# Designing a minibinder for a FeeM domain

The target is the N-acyl amino acid synthase FeeM domain-containing protein from an unclassified Flammeovirga, possibly just one domain of it.

Target sequence: MTQNVSIDILNKNQLSDLYDFVYKQYVESGLANKNSKKKIQSAIRIDQLDNTCIFVAKHNEKIVGTVSVTYDQSNTNSQLPNEPLFPDEFSKIHKTSSPVCNGWRVAIDRNFSSGFILYKSLILKVVQHALNRGHKNTYIVTTSPQSRVYRKMFDVNIISNKMVSGVDFYGNDTPLSLMEIDLKKMEEYLTKK

The site combines hydrophobic helical residues (F116, Y119, V149, M153), basic neighbors (K120, R148, K152), a loop from V106 to S114, and a patch around S29. The 63-residue binder approaches mainly through helices 1 and 3.

Starting binder: MDKEEKKMFAGLFLMMLADQYGIKPTKKMYDKVIKKLEEDPDPILNALFFGDFNFDWDFDFDD

The two are predicted to dock like this:
């Protein structure tokens, strides 16, 4: 990494800066539609709970990247961010693979010149955090084209595919894939020299 | 980016273009994508990882 970048856990009193950053990147990349609140609405409710860890990368005191991981809680029915997209599948996952975590909300400043190195550094933070909490797998949702990249990098298990409409995308039906990813395989890829 | 990563991302990018735009991948396209990954990888990586196809891209696919 050729620029001075720090990666830290975001203090929840700074969530407004995070929301502005994610909204901007998602709208600019076509993953979300513009809206008058300038926020990705589903994230606000999830962040009211204490089960999400948010990593942010900063360069010159500005957010240039982020990734989050949310952990299930034994006393709640459903709190994971991607669970509403794949409710039947997550119901089975909770029965067979508890405890469950969900990596989500990946955003990199599209103008940052070392974006892939930053991406790998951010994802490694999530992987190590989840491994330290005793998780073997994480569960993520991406668009179906993006899932092919994950398959080649991490040898993932595709659990389900579906077309989704009415989410924070350009109003078009969006093909999504739910993946199970082995955290040690992720770590091996992300730390190879 | 090592050599095997470049090959992987170039292949993935061409497959993505084939799926979205109906093009047939060629060796010439692959070589051009490899060169682009060497010179400035960010547009290709942004498309692969973040779905960002809103960049201007000037490929000559007629060769």
């Amino acid at each position: 990494m050729t620029q001075n970048v720090s990666i830290d856990i975001l203090n929840k009193n700074q969530l407004s800066d995070l929301y502005d950053f994610v909204y901007k990147q998602y709208v600019e990349s076509g993953l979300a539609n513009k809206n008058s609140k300038k926020k990705i609405q589903s994230a606000i409710r999830i962040d009211q709970l204490d089960n999400t860890c948010i990593f942010v990368a900063k360069h010159n005191e500005k957010i240039v990247g982020t990734v989050s991981v949310t952990y299930d809680q034994s006393n709640t029915n459903s709190q994971l961010p991607n669970e509403p997209l794949f409710p039947d599948e997550f119901s089975k996952i909770h029965k067979t693979s508890s405890p469950v975590c969900n990596g989500w909300r990946v955003a990199i400043d599209r103008n940052f010149s070392s974006g892939f190195i930053l991406y790998k550094s951010l994802i490694l933070k999530v992987v190590q955090h989840a491994l330290n909490r005793g998780h073997k797998n994480t569960y993520i949702v991406t668009t179906s084209p993006q899932s092919r990249v994950y398959r080649k990098m991490f040898d993932v298990n595709i659990i389900s595919n579906k077309m989704v409409s009415g989410v924070d995308f350009y109003g078009n039906d969006t093909p999504l894939s739910l993946m199970e990813i082995d955290l040690k395989k992720m770590e091996e890829y992300l730390t190879k020299k | 980016m090592d050599k095997e990563e470049k090959k992987m991302f170039a292949g993935l990018f061409l497959m993505m273009l084939a799926d979205q735009y109906g093009i047939k991948p060629t060796k010439k396209m692959y070589d051009k994508v490899i060169k682009k990954l060497e010179e400035d990888p960010d547009p290709i990586l942004n498309a692969l990882f973040f779905g960002d196809f809103n960049f201007d891209w000037d490929f000559d696919f007629d060769d």

All structures and outcomes here are model predictions, with no experiment behind them. Each mutant is built on the baseline, the best design so far, and compared with it. Mutated positions always belong to the binder, and the residues they contact belong to the target.

## Helix 3 and its neighbors

The first mutant combines D42Q, L45F and F49M in helix 3. D42 only grazes the stretch from F112 to G115, L45 rests on F116, and F49 contacts F116, Y119, V149 and M153.

Predicted affinity rises, and this becomes the baseline. Q42 hydrogen bonds to the backbone of R110, F112 and G115, while F45 spreads across G115, F116 and Y119. M49 lies against Y119, V149 and Y150, keeping a backbone hydrogen bond to Q146. The added bonds and broader packing may both help, but their shares cannot be separated.

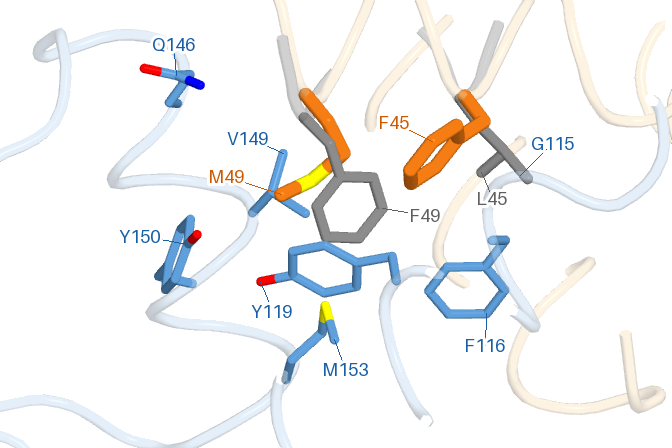
F49M and L45F near target F116, Y119 and V149, with old side chains gray, new ones orange and target residues blue. In every panel, a dashed line is a polar contact in that particular model; the discussion ignores those that don't recur across predictions.

Next come L12I, D19A, M49Y and F50A. In helix 1, L12 touches V149 and K152, and D19 forms a salt bridge with R148. In helix 3, M49 sits by Y119 and F50 covers V106 and I108.

Predicted affinity is far lower, and the binder cannot be placed reliably. The alanines remove a charge and a large hydrophobic surface, though any of the four mutations could contribute.

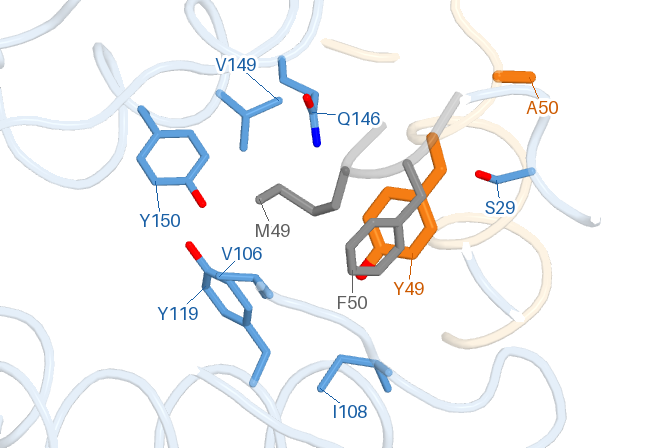
M49Y and F50A overlaid on the baseline pose, near target I108, Y119 and V149.

F9K, L12F, D19E and D52P alter the contacts with F116, V149/K152, R148 and R110, respectively.

The set is computed to be strongly unfavorable, with no trustworthy binding geometry. Lysine brings charge to a hydrophobic contact and proline cannot keep the R110 salt bridge, both plausible costs.

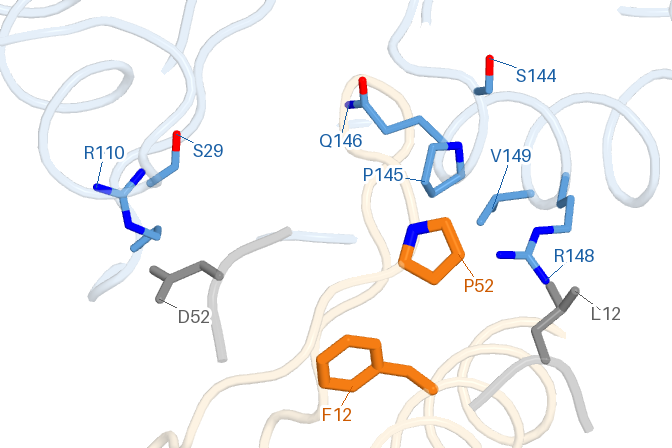
D52P and L12F overlaid on the baseline pose, near target R110, R148 and V149.

F45D alone replaces the ring lying across G115, F116 and Y119.

It is predicted to diminish binding, and the binder's position becomes uncertain. A short, charged side chain probably covers this patch poorly and is costly to strip of water.

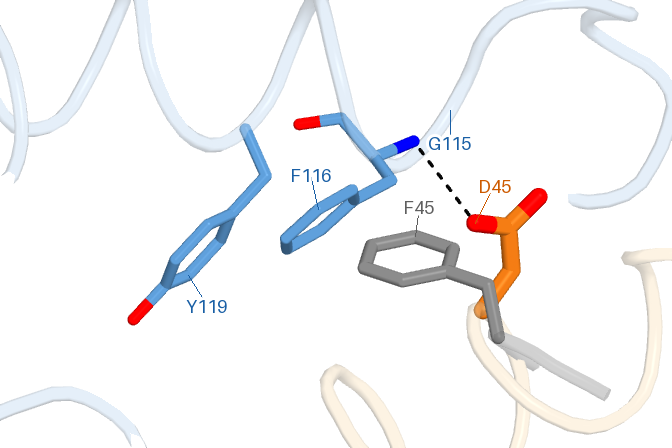
F45D beside target G115, F116 and Y119.

Another mutant carries E5A, L12I, F45H and N46S. Besides the hydrophobic contacts of L12 and F45, it affects E5, which pairs with K120 and hydrogen bonds to Y189, and N46, which bonds to the R110 backbone.

Predicted affinity falls steeply, leaving no dependable model of the complex. Losing E5's polar bonds while making position 45 more polar may weaken both helices' hold.

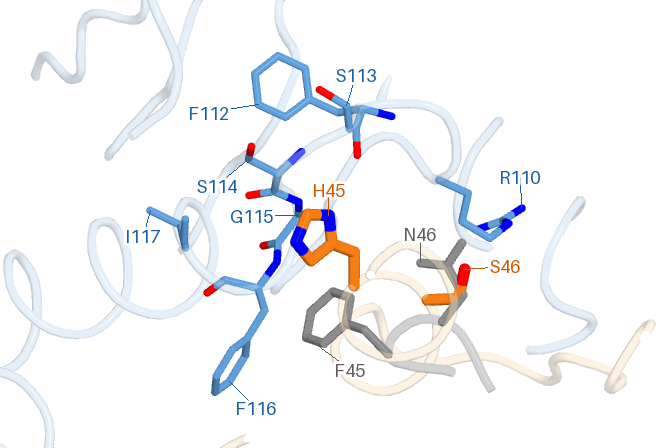
F45H and N46S overlaid on the baseline pose, near target R110, G115 and F116.

## The N-terminus, helix 1 and the hydrophobic center

M1L changes the N-terminal residue, which leans on F116.

Predicted affinity is lower. Leucine still reaches F116, but E5 loses its packing against Y189. A small local shift is possible, though the contacts explain little.

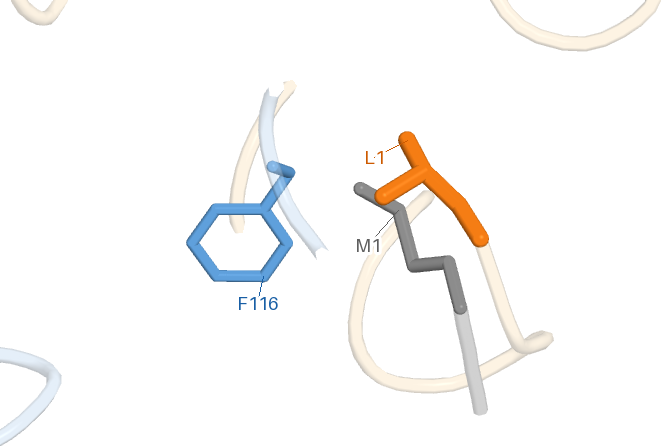
M1L beside target F116.

M8L, L12Q, D19K and F50V come together. M8 touches K152 and M153, L12 touches V149 and K152, D19 pairs with R148, and F50 covers V106 and I108.

The combination is computed to be unfavorable. L8 keeps its partners, but Q12 retains only V149, V50 hardly reaches the target, and K19 puts positive charge near R148. Repulsion and thinner packing likely outweigh new contacts from F9 to V149 and M16 to P145.

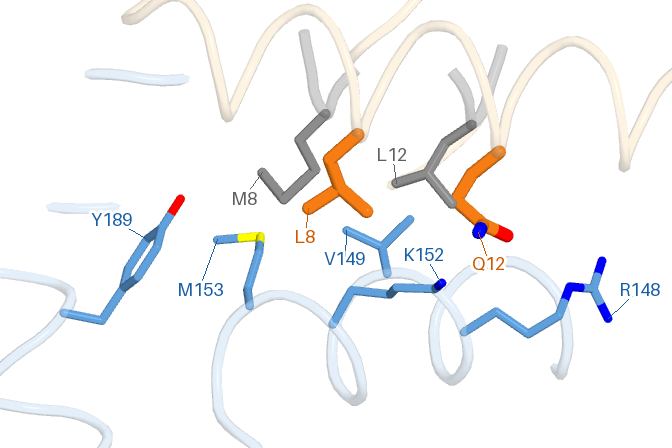
L12Q and M8L near target V149, K152 and M153.

M49Y now appears alone, replacing the methionine among Y119, V149 and Y150.

Predicted affinity drops sharply, and no reliable placement emerges. This mutation could by itself account for the earlier loss in the mutant containing it. The starting design accommodates phenylalanine here, so the trouble may be tyrosine's hydroxyl, or crowding now that F45 is nearby.

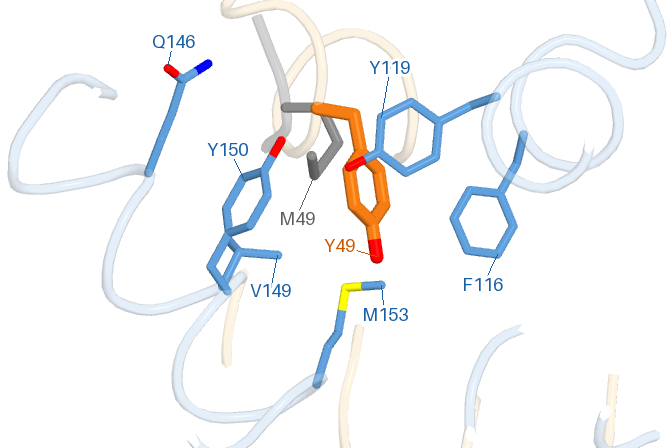
M49Y among target Y119, V149 and Y150.

E5Y exchanges the helix 1 glutamate that contacts F116, K120 and Y189.

It is predicted to diminish binding, and the arrangement of the complex is unclear. Tyrosine cannot form the K120 salt bridge, which suggests that charge matters here.

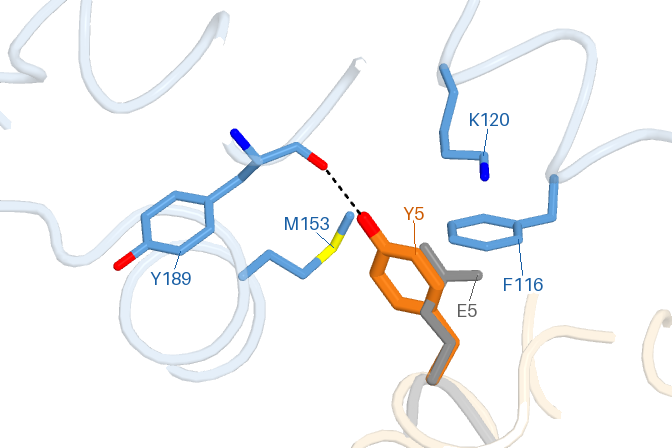
E5Y near target F116, K120 and Y189.

D19E lengthens the acid paired with R148.

Predicted affinity is essentially unchanged, and the baseline keeps D19. Glutamate makes the same salt bridge, so either length appears to serve.

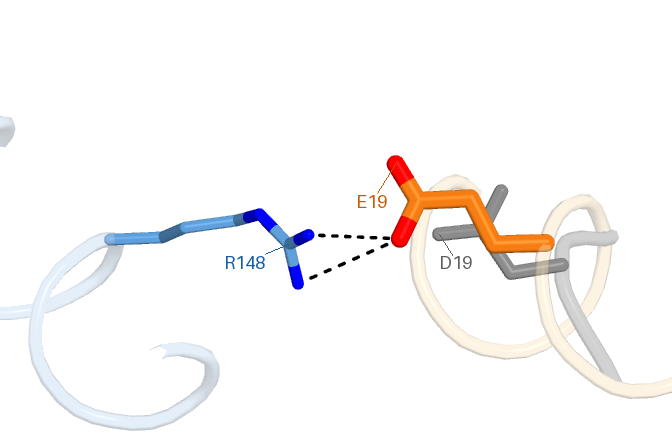
D19E beside target R148.

E5L, F9E, D19L and F50D swap polarity at each position. The acids facing K120 and R148 become leucines, while the rings on F116 and V106/I108 become acids.

The result is computed to be very unfavorable, with no credible docking. It probably pays both for broken salt bridges and for charges set against hydrophobic surfaces.

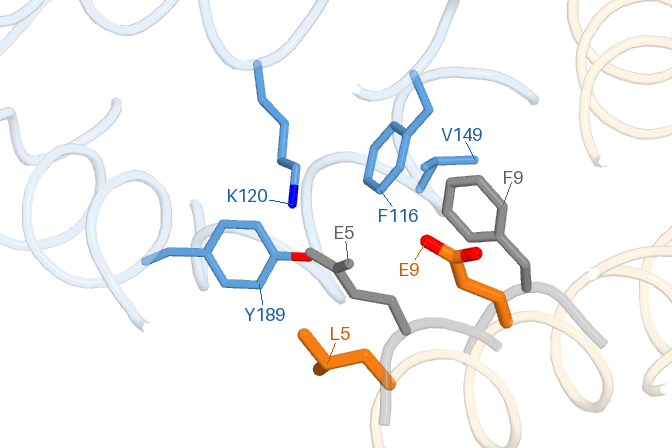
E5L and F9E overlaid on the baseline pose, near target F116, K120 and Y189.

F45I puts a branched hydrophobic residue in place of the ring spanning G115, F116 and Y119.

Predicted affinity falls. I45 reaches only F116, and M49 trades Y150 for F116. M1 loses its F116 contact, and Q42 its bond to F112. Together with F45D, this suggests the position needs breadth as well as hydrophobicity.

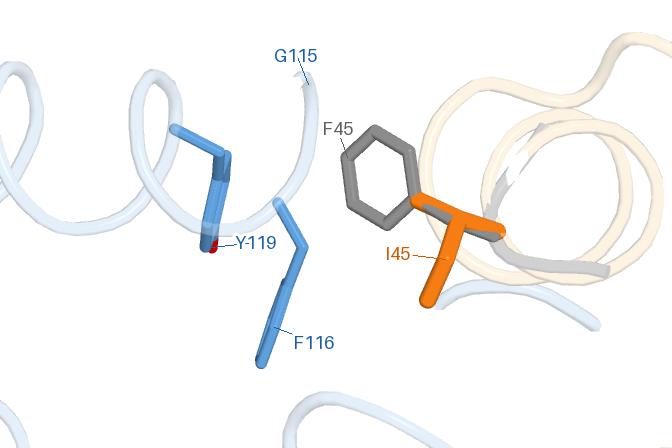
F45I beside target G115, F116 and Y119.

## The rim around R148 and R110

M15E changes a helix 1 residue with no consistent target contact.

It is predicted to boost binding greatly and joins the baseline. E15 only brushes R148, while N54 gains a hydrogen bond to the E28 backbone. Attraction to the nearby arginine is a reasonable inference, but the contacts do not fully explain so large a gain.

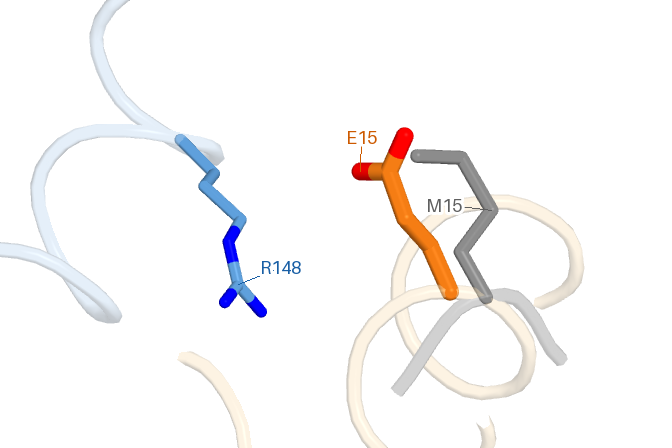
M15E near target R148.

A18S, N46M, L48V and F55M follow. A18 in helix 1 and F55 in the C-terminal loop have no lasting contacts. In helix 3, N46 bonds to the R110 backbone and L48 touches V149.

Predicted affinity is higher, and all four are carried forward. S18 stays clear of the target and V48 makes only glancing contact, but M46 and M55 both lie against R110. Q42 adds a bond to the D109 backbone, F50 reaches L31, and D52 bonds to S29. E15 now forms a salt bridge with R148. Closer packing around R110 may help, though no mutation is isolated.

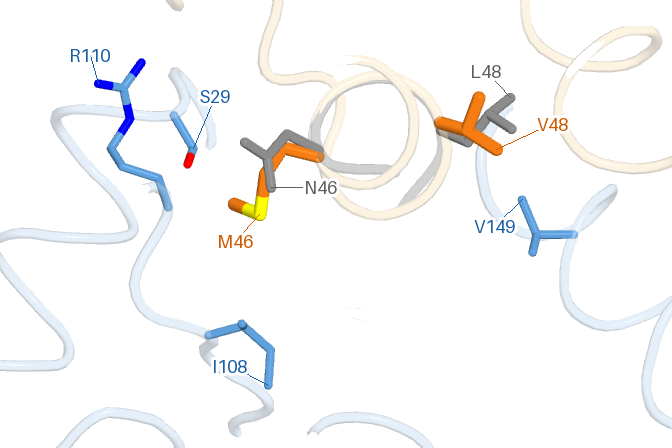
N46M and L48V near target I108, R110 and V149.

M1I, E15Y and D52A alter the terminal contact with F116, the E15 salt bridge to R148, and the loop acid that engages R110 and S29.

Predicted affinity falls. I1 still touches F116, Y15 hydrogen bonds to R148, and A52 rests on S29. However, the salt bridges from positions 15 and 52 vanish, as does that of D19. Neutral contacts seem a poor substitute for these charge pairs.

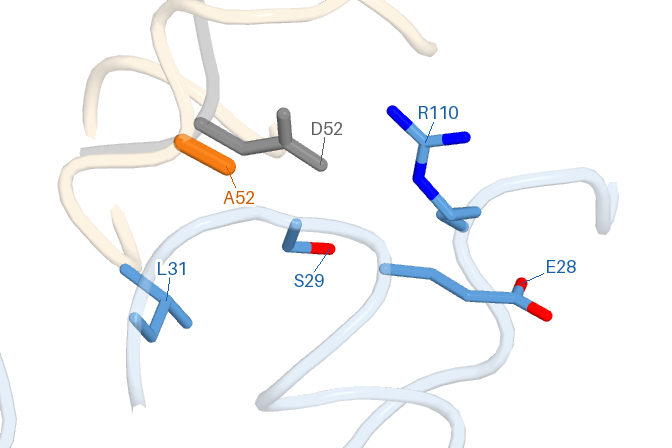
D52A near target S29 and R110.

L12V, Q42D, M46F and V48L span both helices. L12 contacts R148, V149 and K152, Q42 bonds along the target's loop backbone, M46 lies on R110, and V48 skims Q146 and V149.

The mutant is computed to be unfavorable. V12 keeps its partners, L48 regains V149, and F46 spreads over I108 to R110 and G115. D42 bonds instead to the backbone from S114 to F116. Meanwhile E15 loses its salt bridge, F45 loses I108, and F50 loses L31, so local gains may come at the expense of the wider fit.

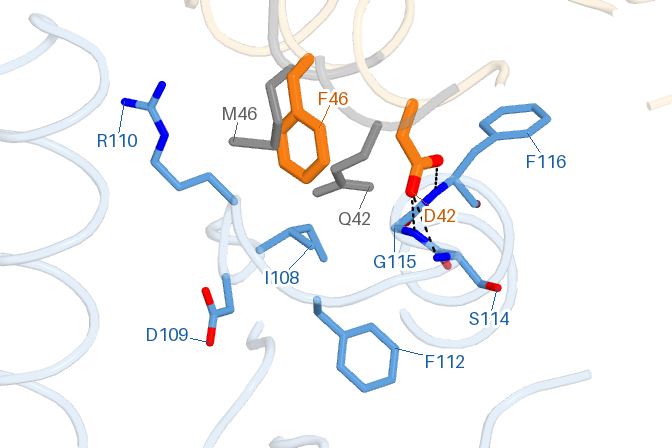
Q42D and M46F near target R110, S114, G115 and F116.

## The assembled interface

The best design carries M15E, A18S, D42Q, L45F, N46M, L48V, F49M and F55M. Its predicted affinity is far higher than the starting binder's, and its interface is modelled with confidence.

Final binder: MDKEEKKMFAGLFLEMLSDQYGIKPTKKMYDKVIKKLEEDPQPIFMAVMFGDFNMDWDFDFDD

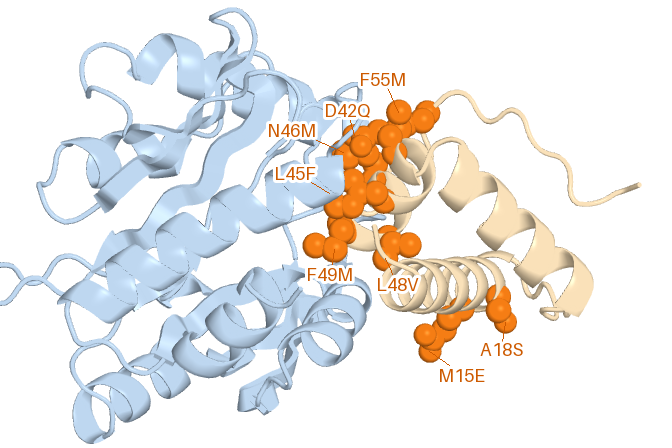
The final complex, with the target pale blue, the binder pale orange and side chains that differ from the start as orange spheres.

The predictions favor a hydrophobic center ringed by acids. Binder position 45 suits a broad ring over target G115, F116 and Y119, and position 49 suits methionine beside V149 and Y150. M1, M8, F9, L12 and F50 extend the nonpolar cover, though only M1 is tested alone.

At the rim, the predictions favor E5 facing target K120, E15 and either acid at 19 facing R148, and, on evidence from combined mutations, D52 facing R110. Q42 bonds to the loop backbone, with M46 and M55 against R110. Avoid charge or a smaller side chain at 45, tyrosine at 5 or 49, leucine at 1, and probably any change that removes the rim's acids or puts positive charge near R148.